Side-chain swaps in an antibody against YghG

An aspartate near the start of a helix places a negative charge in the middle of this site on YghG, a lipoprotein from Escherichia coli. The binder is an antibody Fv. All structures and outcomes here are computed predictions, with no measurements behind them.

Target: CASHNENASLLAKKQAQNISQNLPIKSAGYTLVLAQSSGTTVKMTIISEAGTQTTQTPDAFLTSYQRQMCADPTVKLMITEGINYSITINDTRTGNQYQRKLDRTTCGIVKA

Starting design: VH: QVQLVQSGAEVKKPGASVKVSCKGSGYTFTDSEIHWVRQAPGQRLEWIGEIQPEEGYTRYNQKFKGRVTLTVDISASTAYMELSSLRSEDTAVYYCARFDLGEDAFDIWGQGTLVTVSS VL: DVVMTQSPLSLPVTPGEPASISCRSSQSLLDQDGDNFLNWYLQKPGQSPQLLIYGASDRASGVPDRFSGSGSGTDFTLKISRVEAEDVGVYYCMQSLYDPPTFGQGTKVEIK

This is the structural model for those sequences.
Amino acid sequence: CASHNENASLLAKKQAQNISQNLPIKSAGYTLVLAQSSGTTVKMTIISEAGTQTTQTPDAFLTSYQRQMCADPTVKLMITEGINYSITINDTRTGNQYQRKLDRTTCGIVKA
Amino acid sequence: QVQLVQSGAEVKKPGASVKVSCKGSGYTFTDSEIHWVRQAPGQRLEWIGEIQPEEGYTRYNQKFKGRVTLTVDISASTAYMELSSLRSEDTAVYYCARFDLGEDAFDIWGQGTLVTVSS
Amino acid sequence: DVVMTQSPLSLPVTPGEPASISCRSSQSLLDQDGDNFLNWYLQKPGQSPQLLIYGASDRASGVPDRFSGSGSGTDFTLKISRVEAEDVGVYYCMQSLYDPPTFGQGTKVEIK
């Protein structure tokens, strides 16, 4: 396991590049449009496609998305190696940002 | 221990405004949305809106849009709900609640604030 | 708005016996990833609501295992395997998938 921020930073950069190769990804009126790294964080940006049309709430979408990511073996490995994910929805209907951070605590990959 | 503590009961005349406070403690206030829910006597619970303290975004039940304003004071770890143009049917207990992102549910509720609107 | 319909609205029970409460939604609460966005709350006399069940079937922290939730899509059930005196109050289902979040009418459980 990596014990240094330098190793985790490199992994975060590679992870962001890997995700970016598959973009854009659309689901349920939301589109993942960007994946970048910043230090040990993989920053993922999602936009809503339905400005005024009622779809799933941003919170409900992020809850399901977080569960899927936290269950992914690659994401589990990255978090164990010291990476975290910052997932942001830019809701075009309201101009609001909704955000979730995935790390050991929020994915349940912790000793406590 | 995580707590949400609300301001005390209010009695208002129709047409007035009310501002209810909700102070959070025992957790990082900026990490969680605060939602507001009311319950009129004998009626079901009704969602009013939400505010995220750090990002400042709000979302309102369309039924109340134009009459409700949600704000926060981060330094005081306190959320506020202001309801204007009060009517007798706004008589209800108003709750604040913390939204748990993992559960997608209200895991901690304030004790409730009775607002009575009487002519 | 998604309409949530509970049955029965009044449920007299004998302590030690099972109880079952039904909740039906006007739209499916099962999202694209297989998660149900249905919660159950209990409001004991003179108290604020407390979370019992989230995700249709997951017990919240500290909730006794005599409470269980089941169902998917539009039909959901809360069961209490052996009702105790402290279980009296009004039980509400709530959907959080669609805006605005909405609650059922409530089911008043009382000792007969």
């Amino acid at each position: 396991c990596a014990s240094h921020n330098e190793n985790a930073s490199l992994l975060a950069k590679k992870q962001a590049q890997n995700i970016s190769q598959n973009l854009p990804i659309k689901s349920a009126g939301y589109t993942l449009v960007l994946a970048q790294s910043s230090g040990t964080t993989v920053k993922m940006t999602i936009i809503s496609e339905a400005g005024t049309q009622t779809t799933q709430t941003p919170d409900a979408f992020l809850t399901s998305y977080q569960r899927q990511m936290c269950a992914d073996p690659t994401v589990k490995l990255m978090i164990t190696e010291g990476i975290n994910y910052s997932i942001t929805i830019n809701d075009t209907r309201t101009g609001n940002q909704y955000q979730r951070k995935l790390d050991r605590t929020t994915c349940g990959i912790v000793k406590a | 221990q995580v707590q949400l503590v609300q301001s005390g009961a209010e009695v208002k005349k129709p047409g007035a405004s009310v501002k209810v406070s909700c102070k959070g403690s025992g957790y990082t206030f900026t990490d969680s949305e605060i939602h507001w829910v009311r319950q009129a006597p004998g009626q079901r619970l009704e969602w009013i809106g939400e505010i995220q303290p750090e990002e400042g975004y709000t979302r309102y039940n369309q039924k109340f849009k134009g009459r409700v304003t949600l704000t926060v004071d981060i330094s005081a770890s306190t959320a506020y709900m202001e309801l204007s143009s009060l009517r007798s049917e706004d008589t209800a207990v108003y709750y604040c609640a913390r939204f748990d992102l993992g559960e997608d549910a209200f895991d901690i509720w304030g004790q409730g604030t009775l607002v009575t609107v009487s002519s | 708005d998604v309409v949530m319909t509970q049955s029965p609205l009044s449920l007299p029970v004998t302590p030690g016996e099972p109880a079952s409460i039904s909740c039906r939604s006007s739209q499916s609460l099962l999202d694209q990833d297989g998660d149900n966005f249905l919660n159950w709350y209990l409001q004991k006399p003179g108290q604020s609501p407390q979370l019992l069940i989230y995700g249709a079937s997951d017990r919240a922290s500290g909730v006794p295992d005599r409470f269980s939730g089941s169902g998917s899509g539009t039909d959901f059930t809360l069961k209490i395997s052996r009702v105790e005196a402290e279980d009296v109050g009004v039980y509400y289902c709530m959907q959080s998938l669609y805006d605005p979040p909405t609650f059922g009418q409530g089911t008043k459980v009382e000792i007969k």

Numbering runs sequentially along each chain, following no antibody scheme. Binder residues are marked VH or VL; unmarked residues are the target's. The aspartate, D59, shares its helix with A60, T63, S64 and R67, flanked by a loop around Q56 and a strand from N96 to R100. Each trial alters the running best, initially the starting design, and only improvements carry forward.

Would you keep or drop G to K at VH position 102? Drop it; predicted binding suffers greatly. The glycine, in CDR-H3, hydrogen-bonds through its backbone to R67. The lysine variant cannot be placed reliably on the target, so contacts leave the loss unexplained.

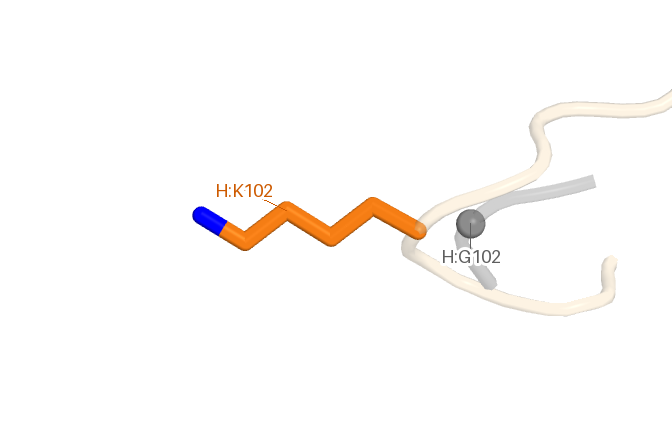
VH G102K, with no target residue near enough to draw; close-ups show old side chains gray, new ones orange and target residues blue. Here and below, any dashes link polar atoms that lie close in one sampled model; some don't hold up in repeat predictions, and the text doesn't count them.

Does D to T at VH position 104 favour or disfavour binding? Neither, in the prediction. Threonine still rests against T63 but trades the aspartate's hydrogen bond there for one to R67. Elsewhere, VH H35 gains a bond to D59 while VL D35 loses one to S64, so gains and losses may cancel.

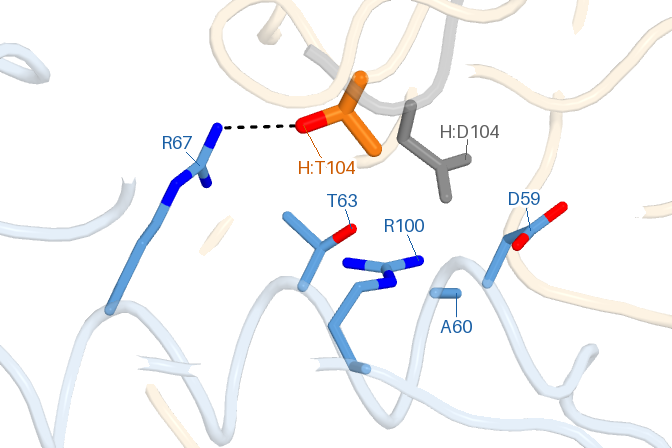
VH D104T beside target D59, A60, T63, R67 and R100.

Would the antibody lose grip with T to A at VH position 58, D to T at VH 104, Q to D at VL 32 and D to E at VL 35? Yes, its modelled grip loosens sharply, leaving no dependable pose. Originally, VH T58 bonds to N96, VL Q32 to Q56, and VL D35 pairs with R67. The VH 104 swap is neutral alone, which points to the others or their combination.

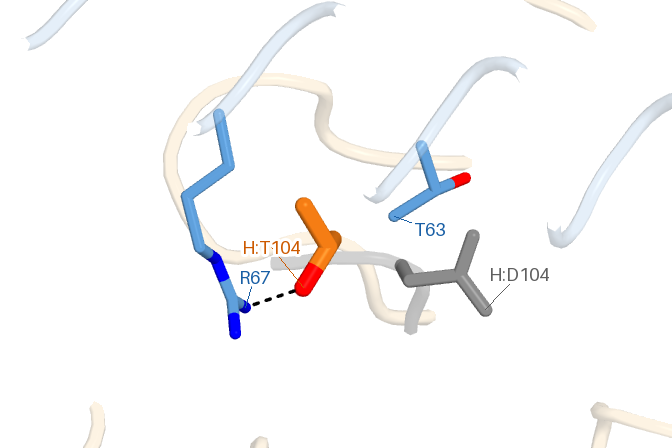
VH D104T near target T63 and R67, with the old binder overlaid on the new pose.

Would you keep a variant with F to L at VH position 99, L to F at VH 101, D to E at VH 104 and P to F at VL 101? Drop it; computed binding is far worse and its placement uncertain. The original VH residues lie against D59, R100 and T63 respectively, while the VL proline has no steady contact. No single swap can be blamed.

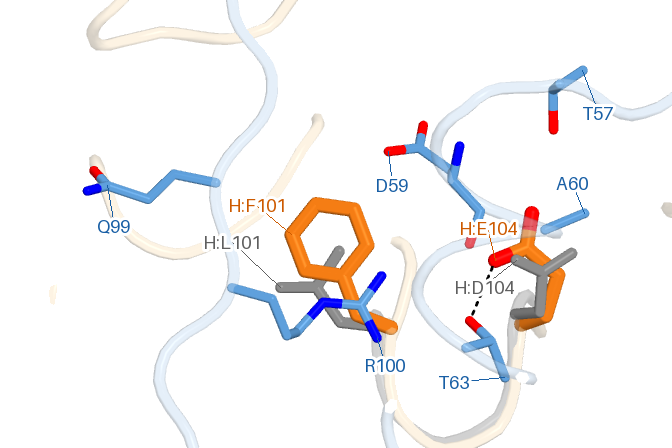
VH D104E and L101F among target D59, A60, T63 and R100.

Is binding favoured or disfavoured by Y to S at VH position 57? Predicted binding is favoured, and this becomes the running best. The CDR-H2 tyrosine lies across N96, Q97 and Y98, whereas serine touches only N96. VH Q52 gains a hydrogen bond to the Q97 backbone, suggesting that a smaller side chain lets the loop fit the strand better.

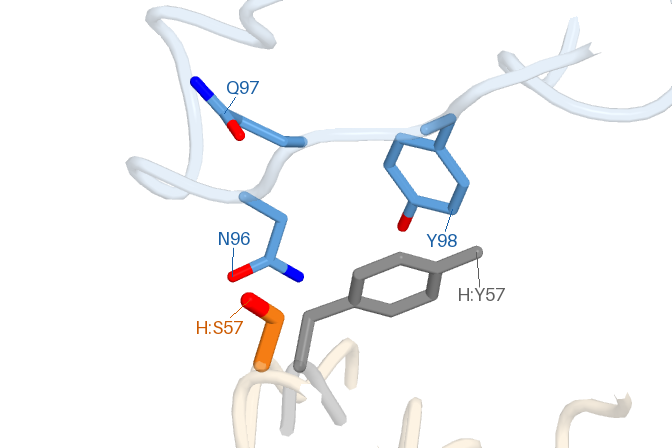
VH Y57S against target N96, Q97 and Y98.

Would L to Y at VH position 101 loosen the grip? No, the expected grip stays about the same. Both side chains rest on R100, which apparently accepts an aliphatic or an aromatic partner. The tyrosine adds a backbone hydrogen bond to T63, but VH Q52 loses its bond to Q97.

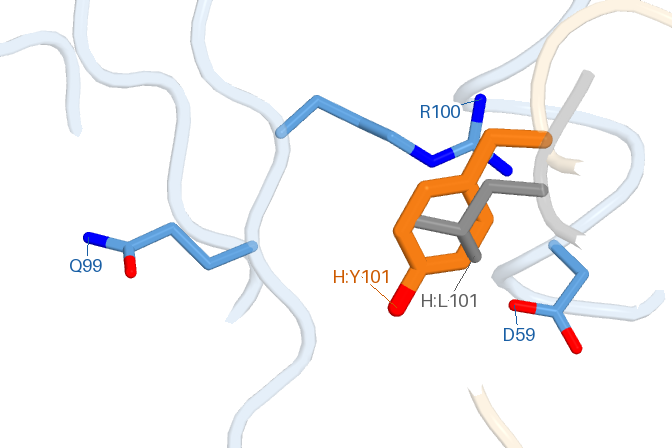
VH L101Y beside target D59, Q99 and R100.

Would you keep or drop S to N at VH position 57 with G to R at VH 102? Either way; predicted binding hardly shifts, so the running best stands. Asparagine preserves the N96 contact, and the arginine's backbone bonds to R67. Since arginine is tolerated here, size or charge alone seems not to explain the earlier lysine result.

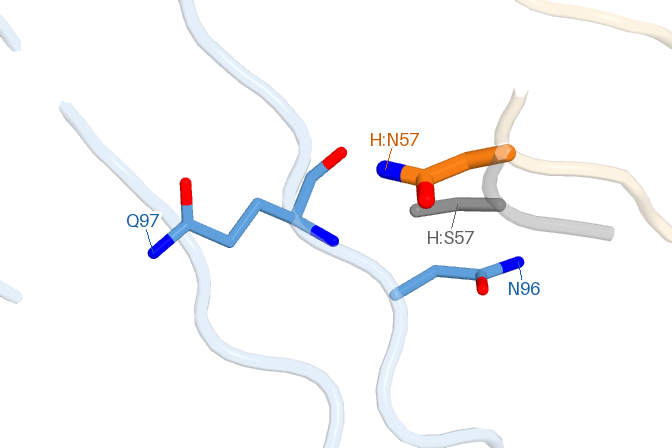
VH S57N beside target N96 and Q97.

Does E to K at VH position 33 help or hinder binding? It does neither in the model. Lysine replaces a like charge near D59 with a salt bridge and also touches Y98. However, VH E50, Q52 and S57 lose contacts with the strand, which may offset the better charge match.

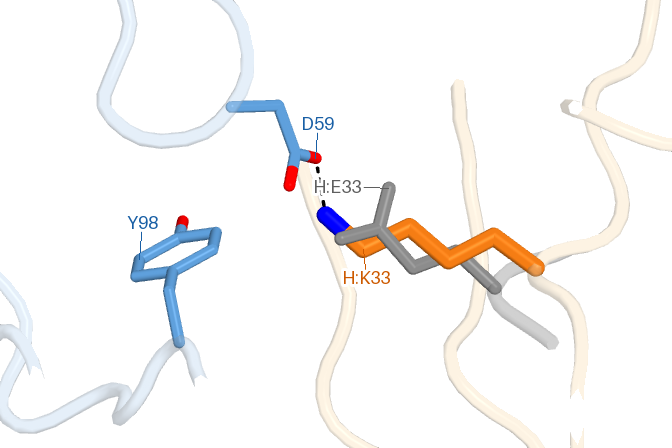
VH E33K beside target D59 and Y98.

Would Q to V at VH position 52 with Q to H at VL 32 cost grip? Yes, the predicted grip is far weaker, with no trustworthy pose. VH Q52 had bonded to the Q97 backbone, and VL Q32 to Q56. Valine's side chain cannot hydrogen-bond and histidine has a different reach, so either could matter.

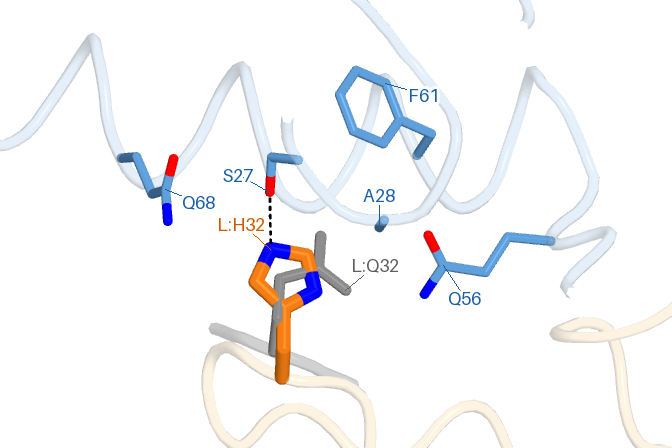
VL Q32H among target A28, Q56, F61 and Q68.

Is E to D at VH position 55 with Q to D at VL 32 worth keeping? Drop it; modelled binding falls steeply and the pose is unresolved. VH E55 only grazes Q97, whereas VL Q32 sits against A28 and bonds to Q56. A shorter, charged residue may suit that spot poorly, though neither swap is isolated.

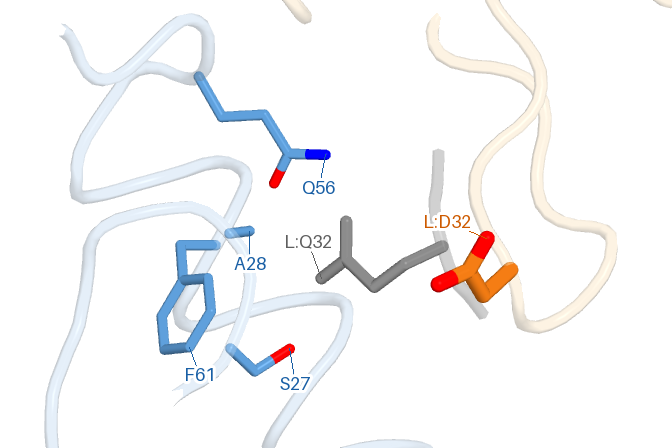
VL Q32D among target S27, A28, Q56 and F61.

Is binding favoured by combining E to K at VH position 33, S to N at VH 57, L to Y at VH 101 and D to V at VH 104? It is predicted to stay about level. Lysine pairs with D59, asparagine bonds to N96, tyrosine touches D59 and R100, and valine covers A60 and T63. Against that, VH E50, Q52 and T58 lose hydrogen bonds to the strand.

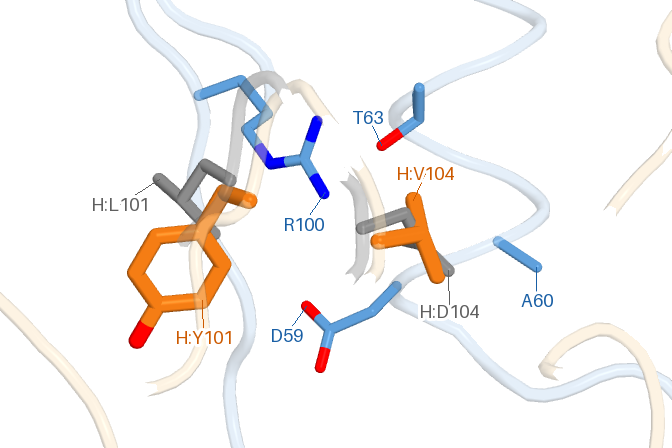
VH L101Y and D104V beside target D59, A60, T63 and R100.

Would grip be lost with E to M at VH position 55, R to W at VH 59, D to H at VL 31 and Y to S at VL 98? Yes, the computed grip loosens greatly, and no reliable complex emerges. Beforehand, VH R59 bonds to target Y98, VL D31 bonds to S64, and VL Y98 spans T54 to Q56. Disturbing strand, helix and loop contacts together may be too much.

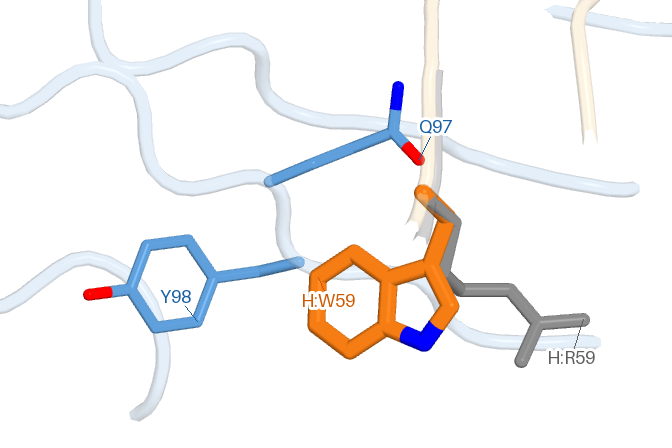
VH R59W near target Q97 and Y98, with the old binder overlaid on the new pose.

Would you keep or drop E to Y at VH position 50 with L to Y at VH 101? Drop it; expected binding suffers badly and the pose is doubtful. The VH 101 swap is neutral alone, so suspicion falls on VH 50. Although that glutamate sits near the like-charged D59, it bonds to Y98, and a bulky ring may not fit there.

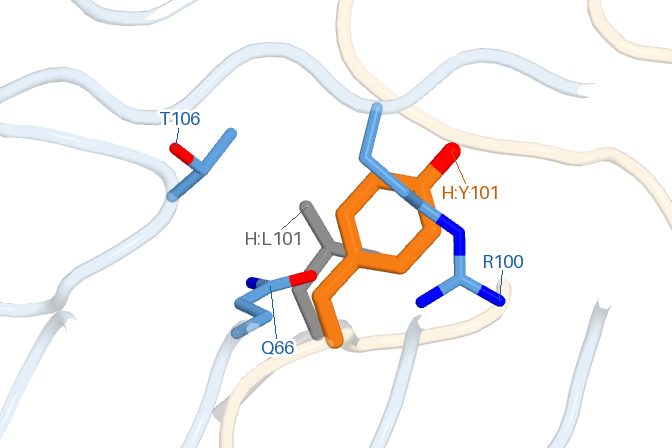
VH L101Y near target Q66, R100 and T106, with the old binder overlaid on the new pose.

Does E to S at VH position 55 with D to F at VL 99 favour binding? It strongly disfavours predicted binding. VH E55 merely brushes Q97, while VL D99 lies against T57, where phenylalanine might crowd the loop. Without a settled pose, the cause remains open.

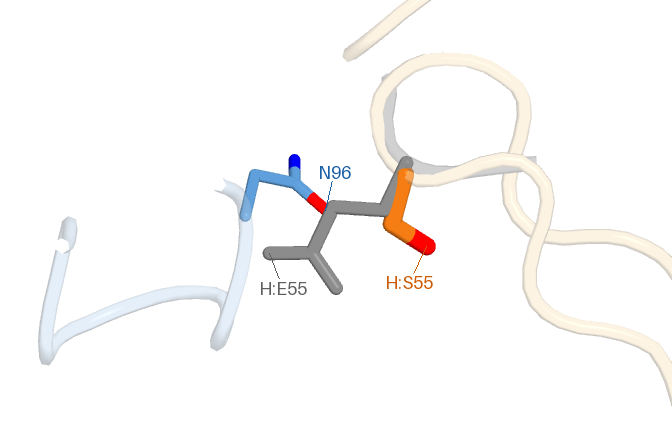
VH E55S near target N96, with the old binder overlaid on the new pose.

Would S to N at VH position 57, on its own, loosen the grip? No, the modelled grip is essentially unchanged. Both small polar residues rest against N96 and appear interchangeable in this setting.

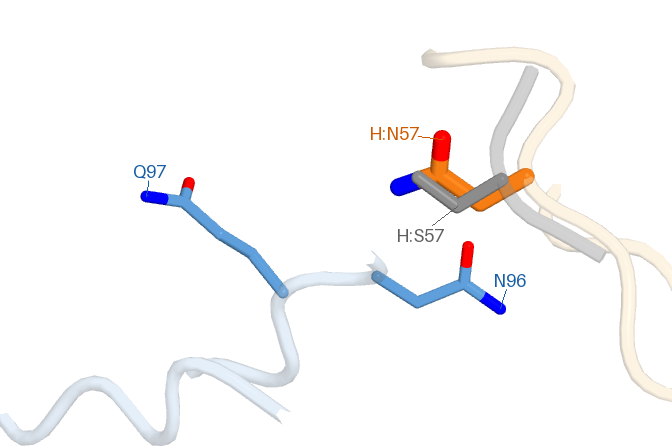
VH S57N with target N96 and Q97.

Would you keep E to K at VH position 33, S to N at VH 57, G to R at VH 102 and D to A at VL 31 together? Keep them; predicted binding improves, making this the running best. Lysine pairs with D59, asparagine bonds to the Q97 backbone, and the arginine's backbone bonds to R67. Alanine gives up a hydrogen bond to S64, but VL D33 gains one through its backbone. Only the alanine is previously untried, yet the benefit could depend on the combination.

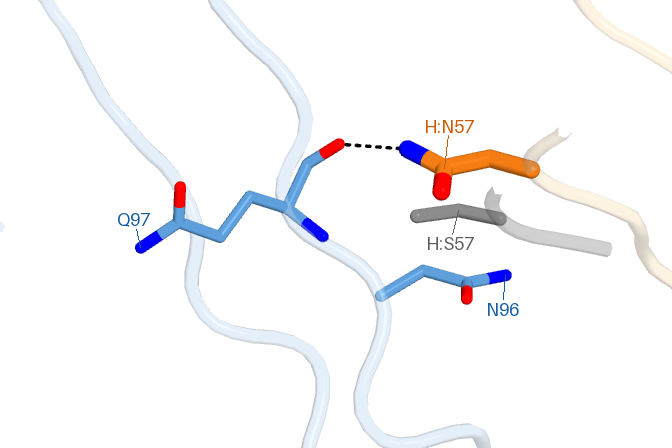
VH S57N next to target N96 and Q97.

Does L to Y at VH position 101 with D to V at VH 104 favour or disfavour binding? It favours computed binding, and both swaps carry forward. Tyrosine stays on R100 and adds a backbone bond to T63. The aspartate only skims D59, A60 and T63 in this background, whereas valine nestles against A60 and T63, plausibly suiting their methyl groups while removing an acid near D59. The pair was also part of a neutral variant, so context seems to matter.

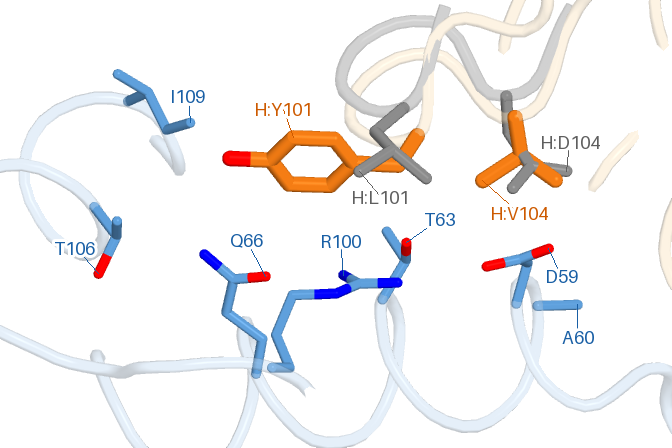
VH L101Y and D104V among target D59, A60, T63, Q66 and R100.

This variant is the overall best, predicted to bind far better than the start. It carries VH K33, N57, Y101, R102 and V104, plus VL A31.

Final design: VH: QVQLVQSGAEVKKPGASVKVSCKGSGYTFTDSKIHWVRQAPGQRLEWIGEIQPEEGNTRYNQKFKGRVTLTVDISASTAYMELSSLRSEDTAVYYCARFDYREVAFDIWGQGTLVTVSS VL: DVVMTQSPLSLPVTPGEPASISCRSSQSLLAQDGDNFLNWYLQKPGQSPQLLIYGASDRASGVPDRFSGSGSGTDFTLKISRVEAEDVGVYYCMQSLYDPPTFGQGTKVEIK

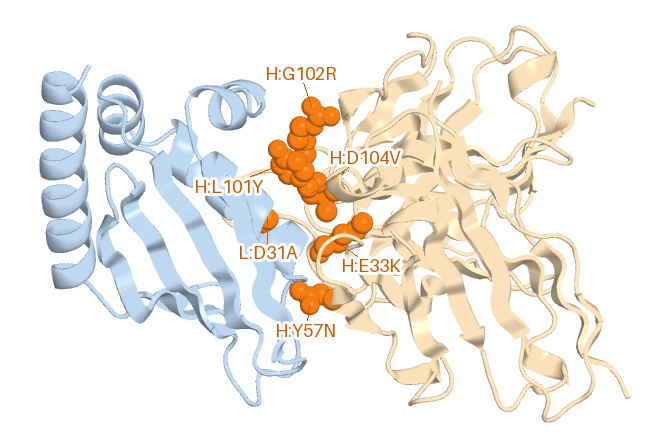
The final complex, with the target pale blue, the binder pale orange and side chains that differ from the start as orange spheres.

Along the helix, the predictions favour a combination: a positive residue at VH 33 facing D59, a small hydrophobic one at VH 104 against A60 and T63, and the acids VL D33 and VL D35 paired with R67. VH R102 adds a backbone bond to R67 and touches I109, while the aromatic VH F99 and VL F37 lie against the helix. Along the strand, they favour a small polar residue at VH 57 and leucine or tyrosine at VH 101 against R100. VL L97, VL Y98 and VL D99 hold the target's loop, with VL Q32 bonding to Q56.

The predictions argue against tyrosine at VH 57, lysine at VH 102 in the starting background, and probably a bulky ring at VH 50. Every variant replacing VL Q32 also fares far worse, though always alongside other swaps. An added contact is no guarantee of better predicted binding when others are lost with it.